The target is a bacterial DUF1311 domain-containing protein: MAIFSCLSLFGQSVSKHPIDVELDRCLQDSSGQSTAGMRECTYAAMDAWDDAMNKTYVELMMALSPASQDSLRQAQRAWLVFRDSQFALNDQVYMNDLNGTMYHVMASYANMDVVKRRAEELRNMMEIVKLK

The starting antibody Fv is: VH: QVQLVQSGAEVKKPGSSVKVSCKASGGSPIGSHASWVRQAPGQGLEWMGGINIRRGTTNYAQKFQGRVTITADESTSTAYMELSSLRSEDTAVYYCARDSPSLPVYPLDVWGKGTTVTVSS VL: QSVLTQPPSVSAAPGQKVTISCSGSSSILGKRLVSWYQQLPGTAPKLLIYDNTERPSGIPDRFSGSKSGTSATLGITGLQTGDEADYYCGTGDVDDENYYVFGGGTKLTVL

Predicted complex (target, then binder):
Amino acid sequence: MAIFSCLSLFGQSVSKHPIDVELDRCLQDSSGQSTAGMRECTYAAMDAWDDAMNKTYVELMMALSPASQDSLRQAQRAWLVFRDSQFALNDQVYMNDLNGTMYHVMASYANMDVVKRRAEELRNMMEIVKLK
Amino acid sequence: QVQLVQSGAEVKKPGSSVKVSCKASGGSPIGSHASWVRQAPGQGLEWMGGINIRRGTTNYAQKFQGRVTITADESTSTAYMELSSLRSEDTAVYYCARDSPSLPVYPLDVWGKGTTVTVSS
Amino acid sequence: QSVLTQPPSVSAAPGQKVTISCSGSSSILGKRLVSWYQQLPGTAPKLLIYDNTERPSGIPDRFSGSKSGTSATLGITGLQTGDEADYYCGTGDVDDENYYVFGGGTKLTVL
């Protein structure tokens, strides 16, 4: 069976991002053990991903042609609208339609993940642009 | 929709400290970054420092390093700026400003009306 | 002296066009996005332009921004007496998102 091949794929390519490391540390701390503390840790991670995303946005703006800058600007503005709508959906479903304090933690994680994915998308583009 | 409500005017003696508050109110989302900007009479805008409210990370303009402390209380949506060892040159209007989540890259989108601090003996 | 250099004043007649420059080093403006702020007499500053060229909602299109290399420009067309204000360029540090600088400001007089 190809278990060696699977381990080779995963073992070579993944290192934790420092933001993910800090999130894990925060959640393991005693203050991160309550649902309120878990939400605080998660929103702090979301803010860090937002900072990373905006840092990469500026790097792209410095590296791209004027036409590509316009496209990036339009895409980012549309994504901000999407983000807010998705936050509203996540909050409504997890905090109002479902019952239980653990769902409130799931809402915060879902919201953080929206921002994390965008930061990763822009970073991936920036890494490709650097190869030129 | 978001309004920044600042604490009232202050008259202070040289050598003392002042702490100015800035509370976000309204129903709209607000960004996680707060800045403090001062303006002496007849002068330009001068950035003093800022904070990421959720993470508590701060940065200060070099001119104010060691005299300014910026803090935040996320539960009340309030940022604070404390300036110590006051001098007559610190007489100014002190503004708070915050980013908006609808705009990329943290421009100073929302401004308080300012807090006048007068330093005189 | 400010890291970002603006002329101390400009003037033009109602209906005319004016530009306000903002100059900085390649280590500042070459690596940062520019915002512009309007400060009407006796009021707090107001965001006028962000992301070099973009107007927030409610800012009329007679206000425009541009940036090339180490220089940024605010353009105002169709000048009105209500445009008489101080104008500031500002920019944040990409490597330190909380570190912000303003230009020295430009007083616009509408004659």

The site is helical and runs from target Y43 through D47, D51, N54, Y57 and V58 to R73, L80 and R83. Antibody residues are marked VH or VL and numbered sequentially along each chain. All structures and binding changes here are computed, with none measured in the lab. Each step edits the baseline, the best design so far.

VH P104 in CDR-H3 rests on target L80, and VL V94 in CDR-L3 on target K55. Is VH P104D + VL V94G predicted to bind worse?

Yes, far worse, and the model cannot place the variant reliably. A charge beside leucine may be costly, as may losing the valine, but the two effects cannot be separated.

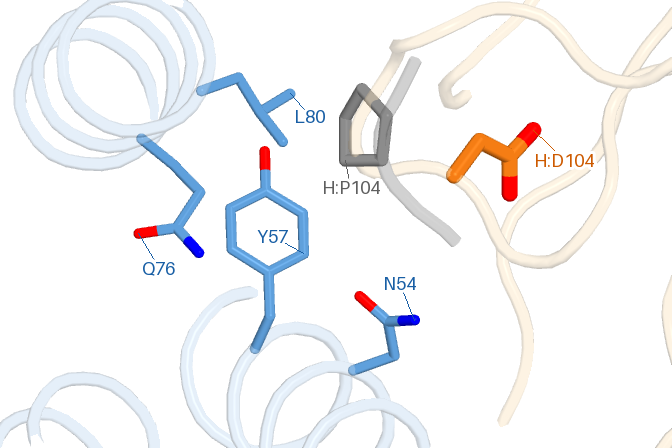
VH P104D near target N54, Y57, Q76 and L80, with the old side chain gray, the new one orange and target residues blue. Dashes in these pictures mark polar contacts in a single prediction; only those that persist from model to model count as bonds in the text.

VH V105 sits against target N54, Y57 and V58. VL D51 in CDR-L2 hydrogen-bonds to target Y57 and forms a salt bridge with R73. Which is predicted to bind more strongly, VH V105T + VL D51P or the baseline?

The baseline, by a wide margin. No dependable pose emerges. Threonine brings a hydroxyl to a largely nonpolar patch and proline cannot form the salt bridge, so either could be responsible.

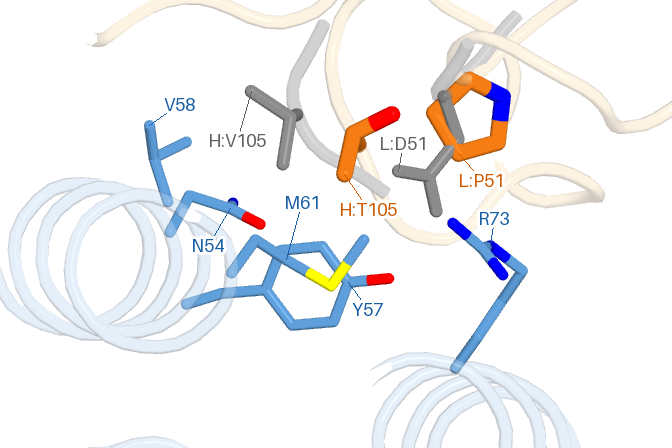
VH V105T + VL D51P, overlaid on the baseline pose, with target N54, Y57, V58, M61 and R73.

VH Y106 hydrogen-bonds to target D50, D51 and N54, while VL E97 lies near the like-charged target D51. Is VH Y106N + VL E97K a good or bad idea?

Neither: predicted binding holds steady, and the baseline stays. The asparagine bonds only to target N54, and the lysine finds no lasting partner. Relief of charge repulsion may offset the lost bonds.

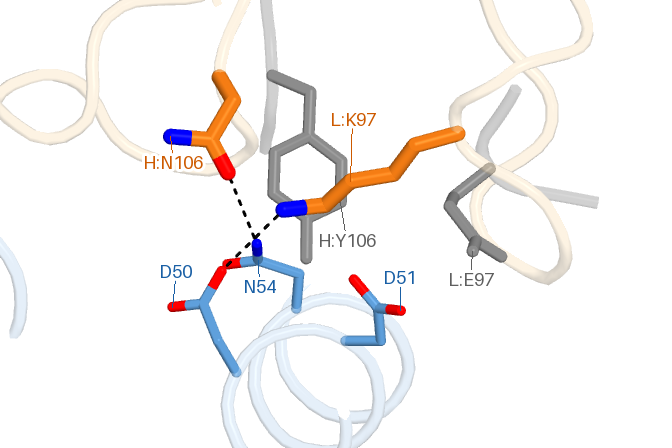
VH Y106N + VL E97K with target D50, D51 and N54.

VH L103 grazes target L80, and VH Y106 bonds to target D50, D51 and N54. Is VH L103F + Y106F a stronger binder, a weaker one or no change?

A weaker binder, as modelled. VH F103 reaches target R77, but VH F106 has no stable contact and neighbouring VH V105 loses part of its hold. The missing hydroxyl is a plausible cause.

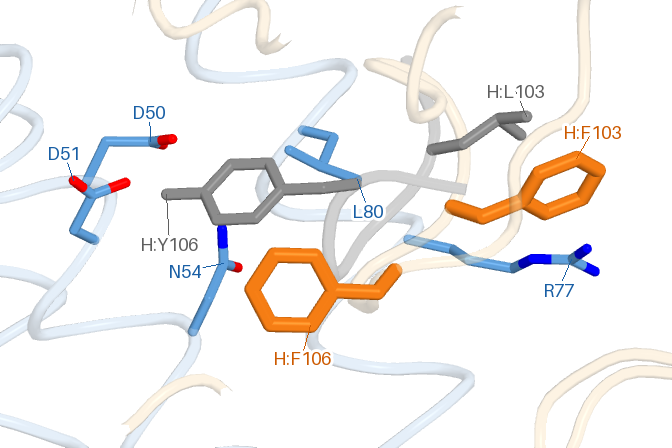
VH L103F + Y106F with target D50, D51, N54, R77 and L80.

In CDR-L1, VL R32 brushes target M62 and VL L33 lies against target Y57 and V58. Would you regret ordering VL R32G + L33F?

Probably, as predicted binding falls. The glycine makes no lasting contact, the phenylalanine keeps only target V58, and VL D51 loses its backbone bond to target R73. The ring may fit less well than leucine.

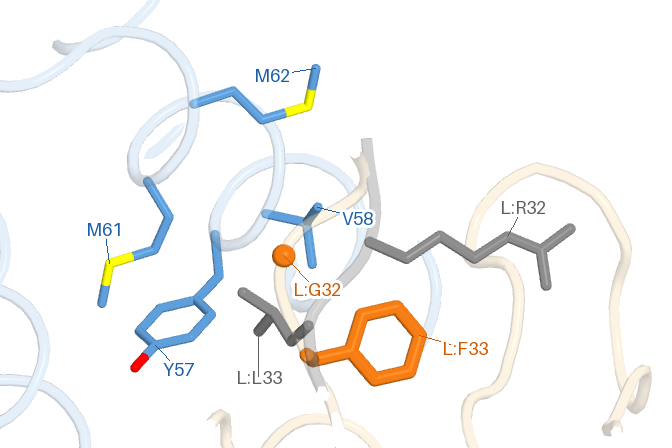
VL R32G + L33F with target Y57, V58, M61 and M62.

VL T53 only skims target R73, and VL E97 remains near target D51. Is VL T53I + E97P expected to bind worse?

No, better, and it becomes the baseline. The isoleucine packs against target R73 and the proline against target D51, although VL E54 loses its salt bridge to R73. Added nonpolar contact and the removal of a repelling charge may both contribute.

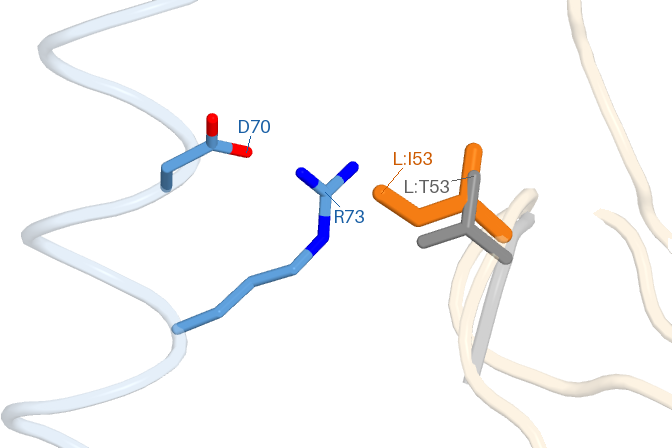
VL T53I with target D70 and R73.

VH L103 lightly touches target L80, while VL D51 holds target Y57 and R73. How does VH L103R + VL D51E rank against the baseline?

The baseline is predicted to bind more strongly. The arginine adds no contact. The glutamate keeps the polar bonds but no longer packs against target R73, and VL L33 slips from target Y57 to M62. The longer acid may disturb a close fit.

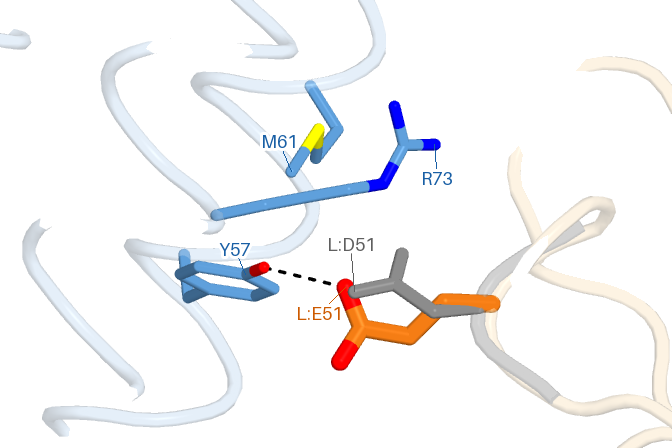
VL D51E with target Y57, M61 and R73.

VH S102 grazes target L80. VH Y106 now bonds to target D51 and leans on N54. Does VH S102Y + Y106F help or hurt?

It hurts predicted binding. The new tyrosine only brushes target L80 and D84, while the phenylalanine stays on N54 without the hydrogen bond. Both Y106F variants fare worse, which suggests polarity matters here, though neither isolates the edit.

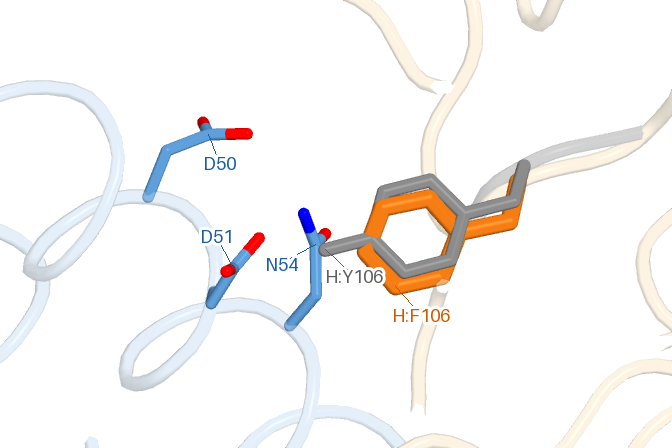
VH Y106F with target D50, D51 and N54.

VH R55 in CDR-H2 lies on target A44 and D47 and pairs with D51. VH P104 rests on target Y57 and L80. Does VH R55G + P104G count as stronger, weaker or unchanged?

Unchanged in the prediction, so the baseline stays. Both glycines make only slight contact, and the pose shifts. VH R54 trades its salt bridge with target D47 for packing against M46 and F87, and VH N52 settles on D47, which may compensate.

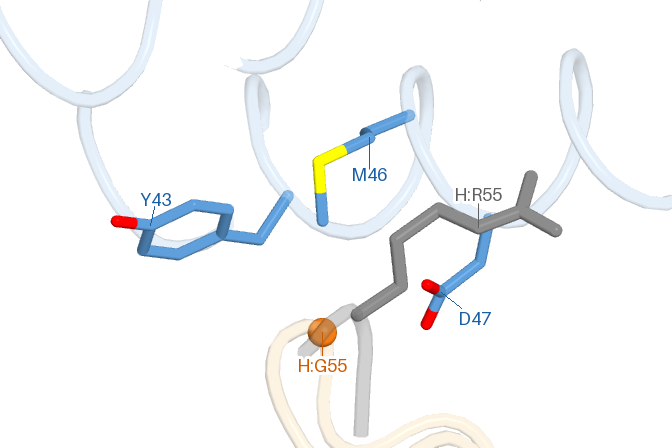
VH R55G with target Y43, M46 and D47, the earlier binder overlaid on the new pose.

VH Y106 bonds to target D51, and VL E54 lies against target R73. Is VH Y106H + VL E54M an order you would regret?

Not really: expected binding is about equal, and the baseline stands. The histidine skims target D50 and N54, while the methionine lies along R73 and R77. That packing may make up for the lost hydrogen bond.

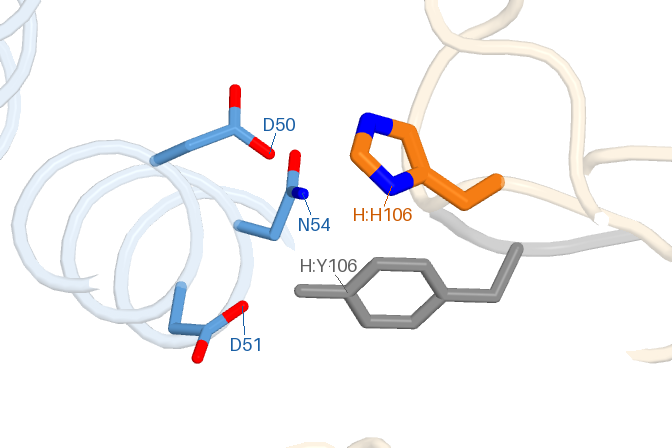
VH Y106H with target D50, D51 and N54.

Framework residue VL Y50 hydrogen-bonds to target R77, and VL P97 sits on target D51. Will VL Y50Q + P97R bind worse in the model?

Yes, much worse. The glutamine hardly reaches target R77, while the arginine forms salt bridges with target D50 and D51. Losing the tyrosine's bond or the proline's rigidity may outweigh those attractive-looking pairs.

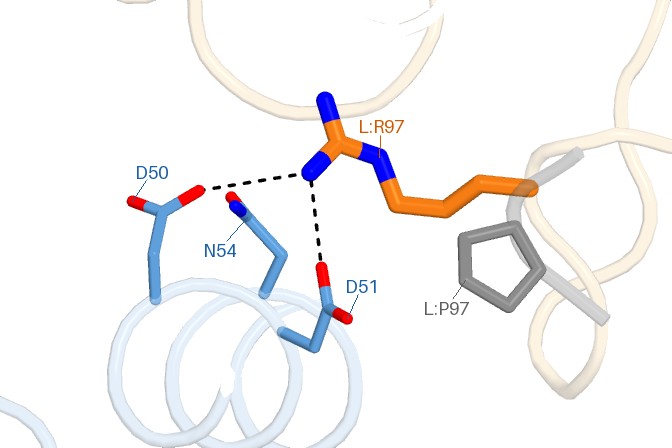
VL P97R with target D50, D51 and N54.

VH N52 brushes target D47, and the backbone of VH P101 bonds to target R83. Which ranks higher for predicted binding, VH N52G + P101S or the baseline?

The variant, which becomes the new baseline. The glycine has no lasting contact and the serine keeps the same backbone bond, so contacts do not explain the gain. The loops may simply settle more easily.

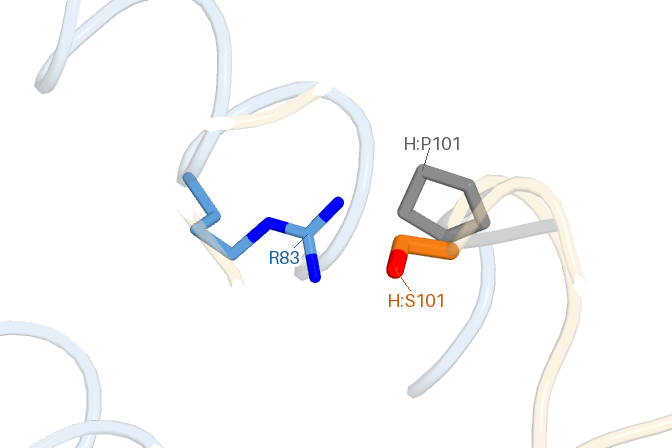
VH P101S with target R83.

VH P29 in CDR-H1 has no stable target contact. VL E54 lies on target R73 and now forms a salt bridge with R77. Is VH P29L + VL E54K a good or bad idea?

Bad: predicted binding drops sharply, and no reliable pose remains. Lysine would face the target's arginines, a repulsion the earlier methionine avoided. Losing the proline could also reshape its loop.

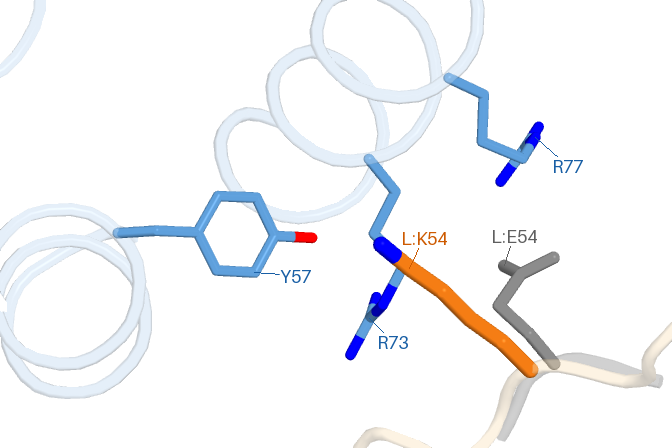
VL E54K, overlaid on the baseline pose, with target Y57, R73 and R77.

VH V105 nestles against target N54, Y57 and V58, and VL N52 grazes target R73. Where does VH V105I + VL N52G belong: stronger, weaker or no change?

Far weaker, as computed. The isoleucine keeps the valine's partners and adds a backbone bond to target N54, the glycine loses touch, and VL L33 moves from target V58 to M62. These modest changes hardly explain the drop, though crowding or a loosened CDR-L2 is possible.

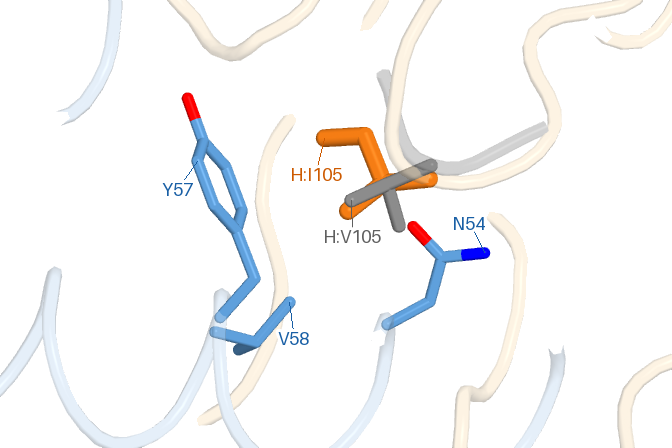
VH V105I with target N54, Y57 and V58.

VH Y106 bonds to target D51 and N54, and VL P97 lightly touches target D51. Would ordering VH Y106S + VL P97N be cause for regret?

Probably: predicted binding is far worse, with no trustworthy pose. Serine may be too short to reach the tyrosine's partners, and asparagine lacks proline's constraint on the loop.

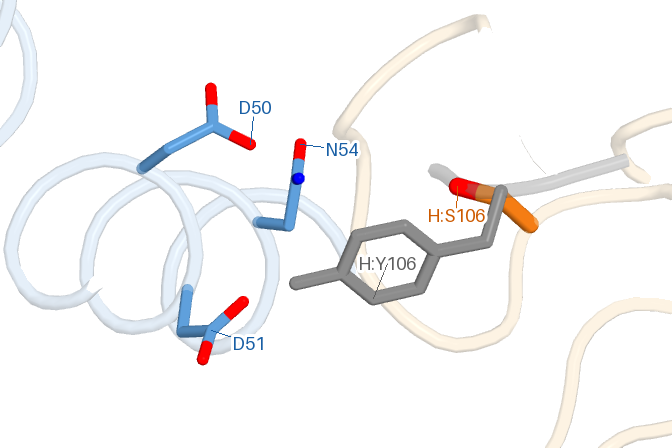
VH Y106S, overlaid on the baseline pose, with target D50, D51 and N54.

The best design carries VH N52G + P101S and VL T53I + E97P, and is predicted to bind far better than the start: VH: QVQLVQSGAEVKKPGSSVKVSCKASGGSPIGSHASWVRQAPGQGLEWMGGIGIRRGTTNYAQKFQGRVTITADESTSTAYMELSSLRSEDTAVYYCARDSSSLPVYPLDVWGKGTTVTVSS VL: QSVLTQPPSVSAAPGQKVTISCSGSSSILGKRLVSWYQQLPGTAPKLLIYDNIERPSGIPDRFSGSKSGTSATLGITGLQTGDEADYYCGTGDVDDPNYYVFGGGTKLTVL

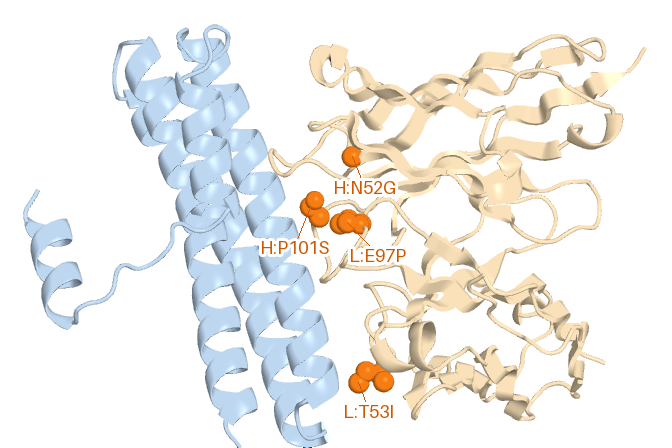
The final complex, with the target pale blue, the binder pale orange and side chains that differ from the start as orange spheres.

Since the edits came in pairs, conclusions about single positions are tentative. The predictions favor compact nonpolar side chains at VH V105 and VL L33 over target Y57 and V58, and a short acid at VL D51 for target Y57 and R73. Nearby, they favor isoleucine at VL 53 and an acid, or possibly methionine, at VL 54.

Facing target D51 and N54, they favor a polar side chain with some reach at VH 106, together with proline at VL 97. VH R54 and R55 pair with target D47 and D51, and VH P104 covers L80, although a shifted pose copes without R55 and P104. Small residues appear to suit VH 52 and 101. The final model also places VH I30 against target M46 and F87, and pairs VL D95 with target K55.

The predictions argue against phenylalanine or serine at VH 106, acid at VH 104, lysine at VL 54, and even conservative changes at VH V105 or VL D51. They also caution against giving up VL Y50 and P97 for new salt bridges.